The target is a phosphohistidine phosphatase from Bacteroidota.

Target sequence: MKTIYFVRHAKSSWEDPSLRDFQRPLNKRGLRDAPFMGKLLHAKGLAPDRIITSPAVRARTTAKFYAAAFQYPEAQVQEEPLIYEAFPEDILRLIEKFDPAWKVVYLFGHNPTWTTLANSFAETFIANIPTCGTFRVDAEVDDWAAFTAQTGRLSEFHYPKQYFS

Starting binder: MSDLTPEEMRRAVARFVRNMRALASFEEFTGAAARAYVQAMAEDDDDTPPEFRRFLKRILDAFDDPEALRRFLLRQR

Here is the predicted structure of the unmutated complex.
């Protein structure tokens, strides 16, 4: 079985107009949510064989909080520039190239693509993946090239609002 | 806060359109689902830049019929 946890980055800030989109940091809510969700997944989820993230500041920072919760070495968090402005098909092609030895991957990215990917694997329509939303997809396959919309099934969906008012 | 450059706006539109087209393959992506998706992105104050959010709100206002909205969006590139 191959498993991906798709994570939309935690909430970011628009407060500094001098920053480009790529550079936007997490806001105070994002700084609360990212470590909380990392701890939640450490307690309830599968440990990552690999953590892969968009290099955008907001996504990379979210990934580092999840890595810390799993005691996963920060230096081993893999940045993948392709994710930052990826279309859904780009993400599917990236998955095909994953190391065959990996069984569990955490993949940090952005909307709208994360919402589209969630729908590729879900049984019911999902209008939105919220910030720091985390959905698990399982595929009963031996090879990542076989991890597709036909083989993958969304099995878990967690987001901060489920746990905070 | 700043308005997007023309290139940044084109890339935001391209990502939106390509994601809409990917969703179009699902029978569950009805006019109502398309409206809900566009509404969610118009209200998304994180990955949807402010100028693009305003644009999406204008599109929502221009279409009373969700299926007409869905058809309009799927014709875009």
């Amino acid at each position: 079985m191959k498993t991906i946890y798709f994570v939309r980055h935690a909430k970011s800030s628009w407060e500094d107009p001098s920053l480009r989109d790529f550079q936007r940091p997490l806001n105070k809510r994002g700084l609360r949510d990212a470590p909380f969700m990392g701890k939640l997944l450490h307690a309830k989820g599968l440990a990552p064989d690999r953590i892969i993230t968009s290099p955008a500041v907001r996504a990379r920072t979210t990934a580092k909080f999840y890595a810390a919760a799993f005691q996963y070495p920060e230096a081993q968090v893999q940045e993948e520039p392709l994710i930052y402005e990826a279309f859904p098909e780009d993400i599917l092609r990236l998955i095909e190239k994953f190391d065959p030895a990996w069984k569990v991957v955490y993949l940090f990215g952005h909307n709208p693509t994360w919402t589209t990917l969630a729908n590729s694997f879900a049984e019911t329509f999902i209008a939105n993946i919220p910030t720091c939303g985390t959905f698990r997809v399982d595929a009963e396959v031996d090879d990542w090239a076989a991890f597709t919309a036909q083989t993958g099934r969304l099995s878990e969906f967690h987001y901060p609002k489920q746990y905070f008012s | 806060m700043s308005d997007l450059t023309p290139e940044e706006m084109r890339r935001a539109v391209a990502r939106f359109v390509r994601n809409m087209r990917a969703l179009a393959s699902f029978e569950e992506f009805t006019g109502a689902a398309a409206r809900a998706y566009v509404q969610a992105m118009a209200e998304d104050d994180d990955d949807t830049p402010p100028e693009f959010r305003r644009f999406l709100k204008r599109i929502l206002d221009a279409f009373d019929d969700p299926e007409a909205l869905r058809r309009f969006l799927l014709r875009q590139r």

All structures and effects described here are model predictions, unverified by experiment.

## Trial 1: D46E/D47Q

Both mutations fall in an acidic binder loop. D46 hydrogen-bonds to target S12 and pairs with R24, while D47 forms salt bridges with target R8 and R58 and hydrogen bonds with H9 and N111. D46E/D47Q may render the binder far less potent than the starting design, which remains the current lead.

E46 merely rests against target K11, and Q47 only grazes R8. Lengthening both side chains and removing a charge probably spoils the fit to this basic pocket, though their effects cannot be separated.

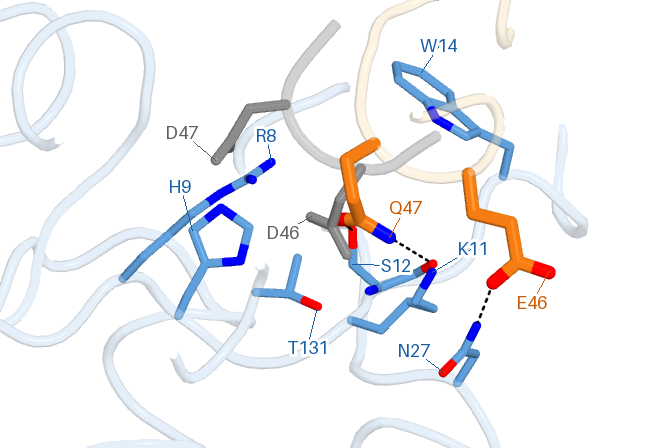
D46E/D47Q near target R8, H9, K11 and S12, with the old binder overlaid on the new pose, old side chains in gray, new ones in orange and target residues in blue. The close-ups each come from a single predicted structure, whose polar contacts are dashed; only those that persist from model to model count as bonds in the text.

## Trial 2: M1E/A22F

The binder's M1 brushes target W14 and P17, and A22, in helix 1, just reaches T116. For M1E/A22F, the model expects binding to rise, and both mutations are carried forward.

E1 makes no lasting contact, whereas F22 lies against target P88, E89, L92 and T116. The ring covers a partly nonpolar surface that alanine is too small to reach, making it the likelier contributor, although it is not tested alone.

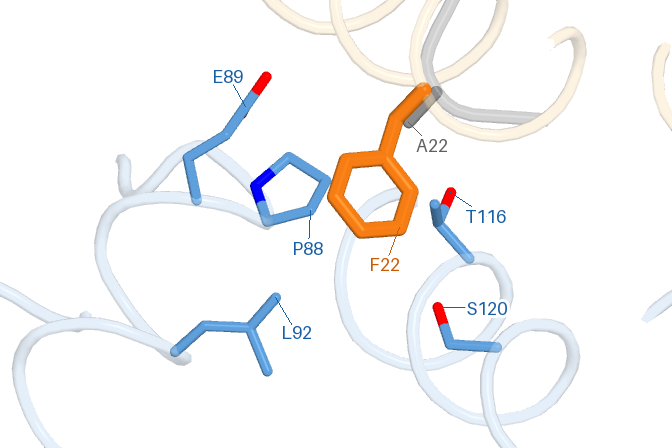
A22F beside target P88, E89, L92 and T116.

## Trial 3: A33Q/Y37F

In binder helix 2, A33 touches target F125, while Y37 leans on T115 and hydrogen-bonds to T116. A33Q/Y37F is a predicted improvement on the current lead and replaces it.

Q33 still meets F125, and F37 keeps T115 but gives up the hydrogen bond. Binder D47 also gains contact with target H110. The tyrosine hydroxyl seems dispensable, and glutamine may cover more of F125, but the contacts do not clearly explain the gain.

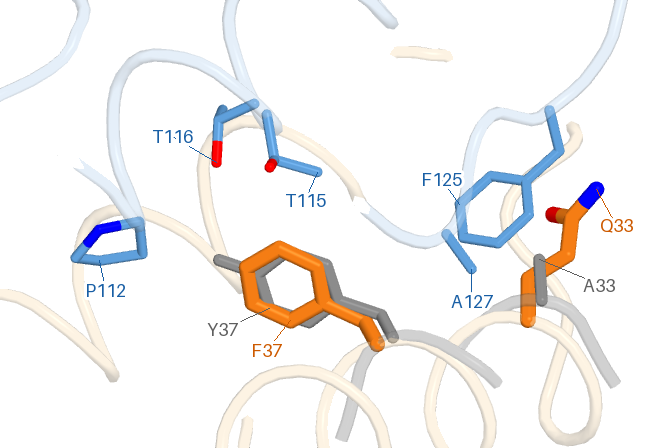
A33Q/Y37F with target T115, T116 and F125.

## Trial 4: E7A/N19H/F26L

Binder E7 has no stable partner. N19, in helix 1, sits against target P88 and P112 and hydrogen-bonds to T113 and T116, while the loop residue F26 touches S120 and A149. If E7A/N19H/F26L is applied, binding is predicted to go up, so all three join the current lead.

H19 gives up those hydrogen bonds but contacts target F87 as well as P88, P112 and T116. L26 settles against N119 and S120, and A7 stays clear of the target. Binder R15 trades its salt bridge with target E85 for a backbone hydrogen bond. A flat imidazole plausibly suits a site lined by prolines and phenylalanine, but the credit belongs to the set.

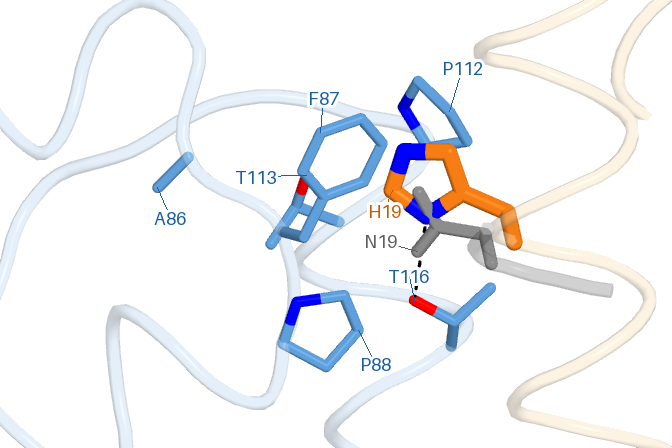
N19H among target F87, P88, P112 and T116.

## Trial 5: L23F/Q33S/D46F

Binder L23, in helix 1, rests on target T116 and N119, Q33 touches F125, and D46 bonds to S12, W14 and R24. L23F/Q33S/D46F may make the binder far less potent than the current lead and is set aside.

F46 leaves the polar site for target N111, P112 and N128. F23 shifts to F125, which S33 still touches, and binder H19 loses P88 and T116. Phenylalanine cannot supply aspartate's charge or side-chain hydrogen bonds, and extra bulk at 23 may also displace helix 1.

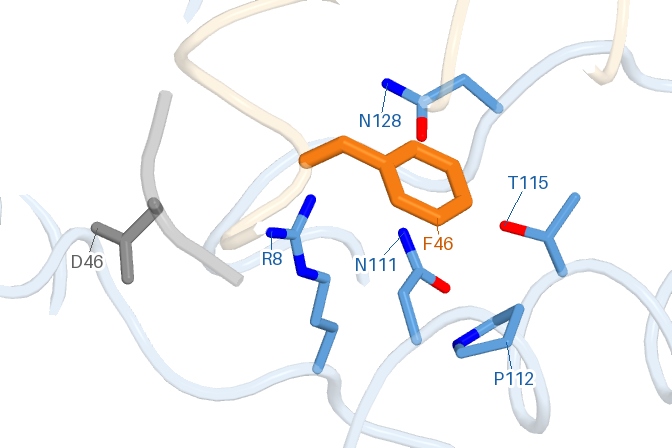
D46F near target N111, P112 and N128, with the old binder overlaid on the new pose.

## Trial 6: R11L/R18D/D46E

On binder helix 1, R11 pairs with target E85 and R18 lies across F87; D46 holds S12 and R24. For R11L/R18D/D46E, the model expects binding to fall, and the current lead stands.

L11 loses the salt bridge, and D18, though still touching F87, brings negative charge near target E85 and E89. E46 keeps its bonds to S12 and R24 and adds a salt bridge with K11. Glutamate can apparently fit here while D47 is present, so the lost arginines are reasonable suspects.

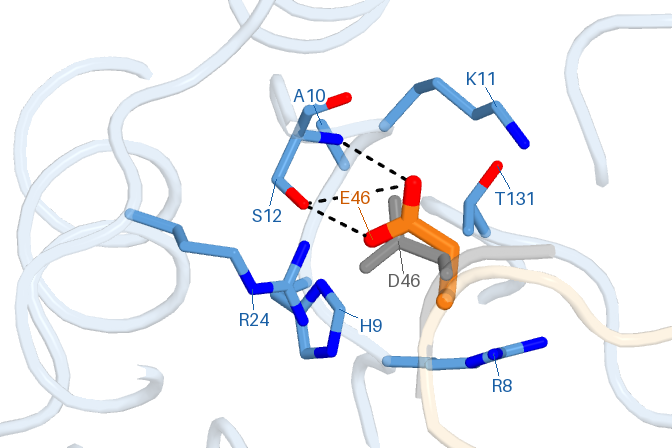
D46E with target K11, S12, R24 and T131.

## Trial 7: D45E/T48I

The binder's D45 pairs with target K11 and hydrogen-bonds through its backbone to W14, while nearby T48 has no regular partner. D45E/T48I comes out as no predicted change from the current lead and is not kept.

E45 preserves both interactions, and I48 reaches target P112. Binder D46, however, swaps its salt bridge from R24 to K11 and loses its bond to W14, so gains and losses may cancel.

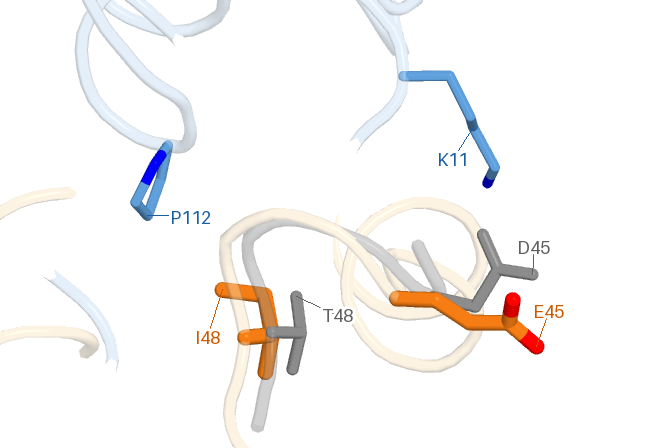
D45E/T48I with target K11 and P112.

## Trial 8: H19N/L23N/D46N

Binder H19 contacts target F87, P88, P112 and T116, L23 covers T116 and N119, and D46 pairs with R24. If H19N/L23N/D46N is applied, binding is expected to go down, so the current lead is unchanged.

N19 regains hydrogen bonds to target T113 and T116 but loses F87, and N23 hydrogen-bonds to T116 but leaves N119. N46 retains the bonds to S12 without the R24 salt bridge. The new hydrogen bonds apparently fail to repay the lost packing and charge, perhaps because polar groups must shed water to form them.

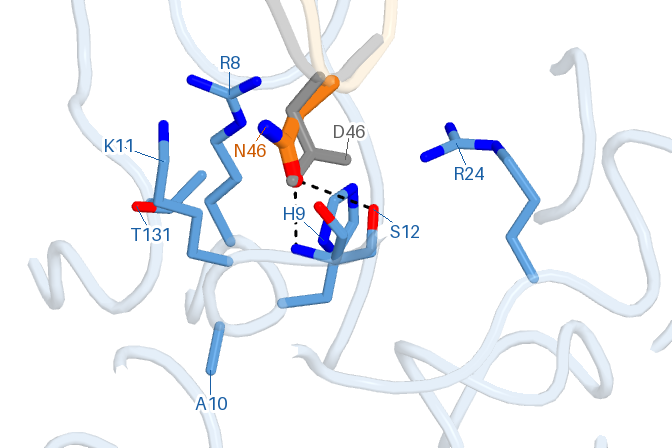
D46N with target K11, S12, R24 and T131.

## Trial 9: L23A/D44A

Binder L23 sits against target T116 and N119, and D44, in the acidic loop, pairs with R8 and hydrogen-bonds to N111. L23A/D44A may leave the binder much less potent than the current lead and is dropped.

A23 scarcely reaches T116, and A44 only skims target K11. Binder D45 turns from K11 to R8, as though filling the vacancy. Either the missing hydrophobic bulk or the missing carboxylate could account for the large loss.

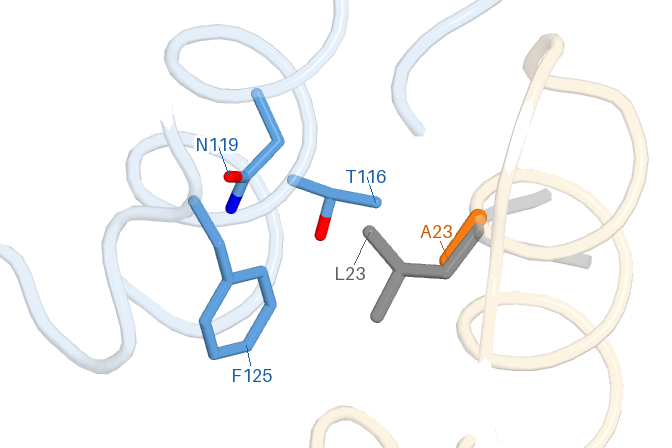
L23A near target T116, N119 and F125.

## Trial 10: E1Q/F37N

Binder E1 at most brushes target P17, while F37 lies over T115 and T116. For E1Q/F37N, the model expects binding to fall, and neither mutation is retained.

Q1 has no persistent contact. N37 leaves both threonines and hydrogen-bonds to the backbone of target A127, while binder H19 loses T116. Since position 1 is hardly engaged, losing the ring at 37 is the more plausible cause.

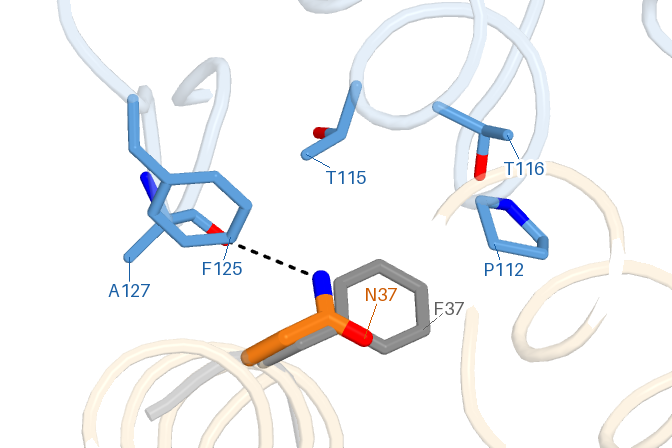
F37N with target T115, T116 and A127.

## Trial 11: V17A/E67N

Neither V17, in binder helix 1, nor E67, in helix 4, holds a contact with the target. V17A/E67N is predicted to be level with the current lead, which stays.

A17 and N67 are likewise outside the interface, which probably explains the indifference.

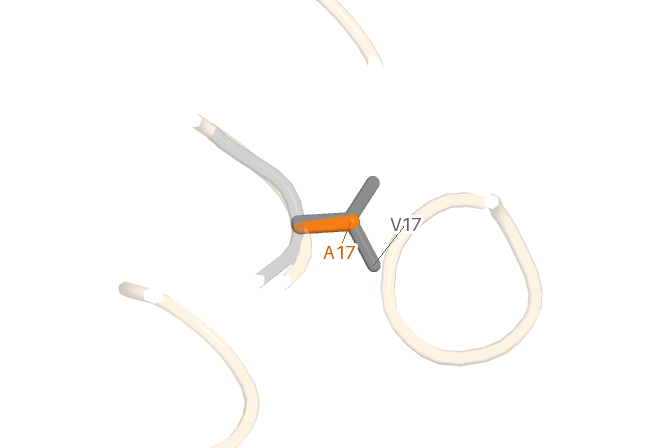
V17A, with no target residue close enough to draw.

## Trial 12: D45E/E67N

Binder D45 engages target K11 and W14, whereas E67 lies away from the interface. If D45E/E67N is applied, predicted binding stays flat, and the pair is not adopted.

N67 remains uninvolved. E45 keeps the backbone bond to W14 but this time lacks the K11 salt bridge. With trial 7, this suggests that position 45 tolerates either acid and that this salt bridge contributes little.

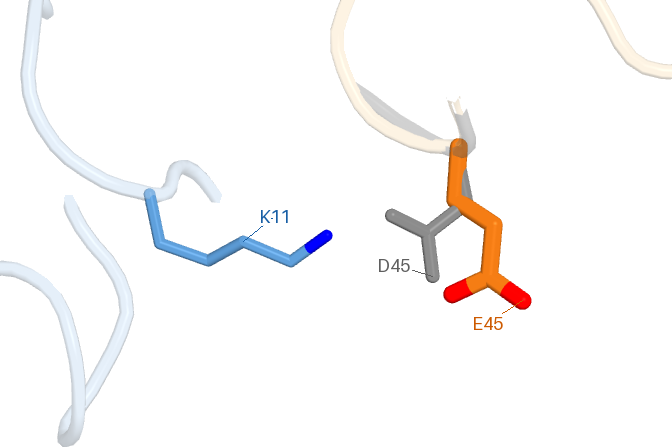
D45E beside target K11.

## Trial 13: E1L/A36S/P49F

These binder residues are peripheral: E1 is in glancing contact with target P17, A36 with F125 and A127, and P49 with W14. E1L/A36S/P49F may leave the binder about as potent as the current lead and is not carried forward.

L1 now meets target W14 and P17, F49 meets W14 and D21, and S36 stays marginal. Binder D44 loses its hydrogen bond to target N111. The added contacts may be too exposed or mobile to help.

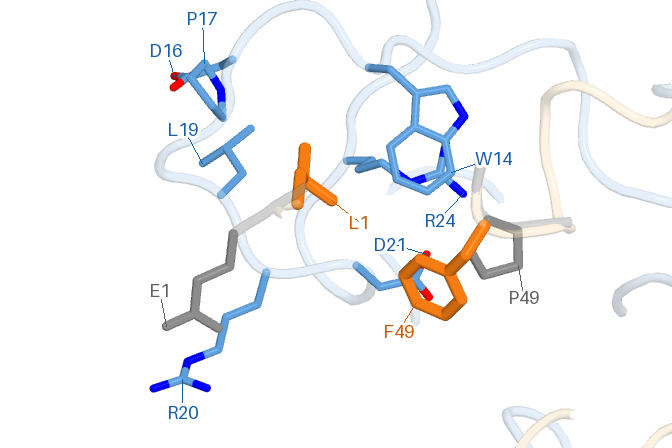
E1L/P49F near target W14, P17 and D21, with the old binder overlaid on the new pose.

## Trial 14: L26E/D47K

Binder L26 rests on target N119 and S120, and D47 bonds to R8, R58, H9 and N111. For L26E/D47K, the model expects binding to fall sharply, so the current lead holds.

E26 hardly reaches S120, and K47 retains only a touch on N111. Lysine brings positive charge to a pocket lined with arginines, where repulsion is likely. Both trials that replace D47 give large predicted losses, although each includes another mutation.

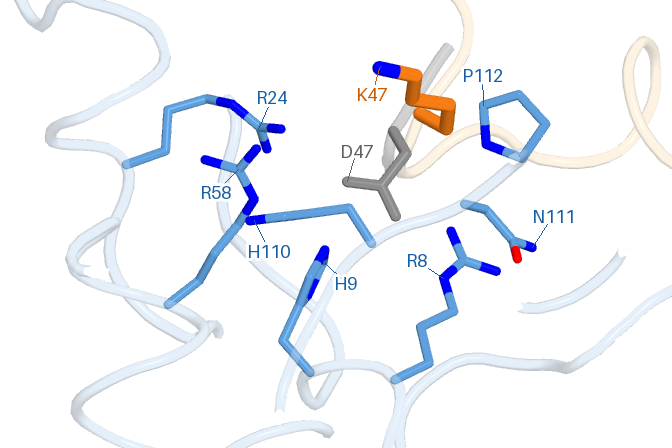
D47K with target R8, H9, R58 and N111.

## Trial 15: L23I/A40V/M41R

Binder L23 contacts target T116 and N119; in helix 2, A40 touches N128 and M41 touches P112. L23I/A40V/M41R is a predicted regression from the current lead and is discarded.

I23 keeps only T116, V40 adds A127, and R41 stays against P112. Binder F37 loses target T116, and D44 its bond to N111. Beta-branched residues may sit poorly in these helices, and arginine may be unwelcome near the basic pocket, but no single cause is isolated.

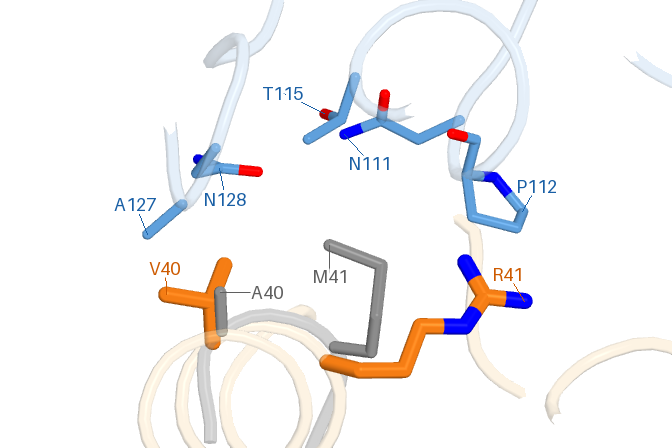
A40V/M41R with target P112, A127 and N128.

## The resulting design

The best design comes from trial 4 and carries M1E/E7A/N19H/A22F/F26L/A33Q/Y37F. It is predicted to bind far better than the start, with a confidently modelled interface.

Final binder: ESDLTPAEMRRAVARFVRHMRFLASLEEFTGAQARAFVQAMAEDDDDTPPEFRRFLKRILDAFDDPEALRRFLLRQR

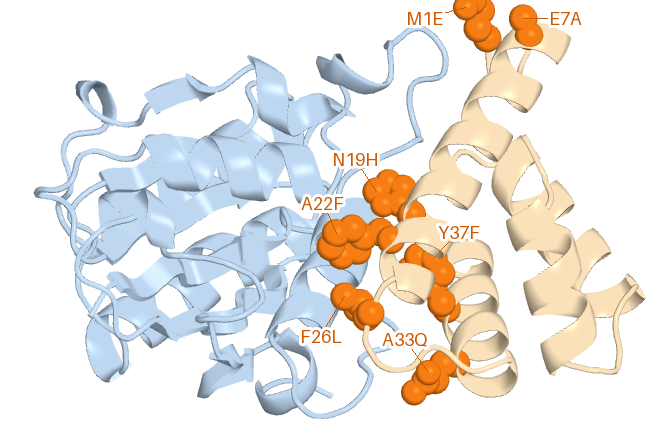
The final complex, with the target in pale blue, the binder in pale orange and side chains that differ from the start as orange spheres.

## What this target wants

The predictions favor an acidic binder loop in the target's basic pocket: D47 facing R8, H9 and R58, D46 facing S12 and R24, and D44 facing R8 and N111. Position 45 accepts either aspartate or glutamate. Designs that neutralize or reverse the charge at 44, 46 or 47 all fare worse.

Beside that pocket, they favor rings and leucines: binder H19 and F22 around target P88, F37 over T115 and T116, and L23 and L26 along T116, N119 and S120. Every replacement of L23 occurs in a design with weaker predicted binding, though always alongside other mutations. Binder R11, R15 and R18 appear to suit the surface around target E85 and F87, while F29 and Q33 cover F125.

The predictions argue against trading this packing for small polar side chains or putting an acid at binder position 18, and they show no gain from extra hydrophobic contact around target W14.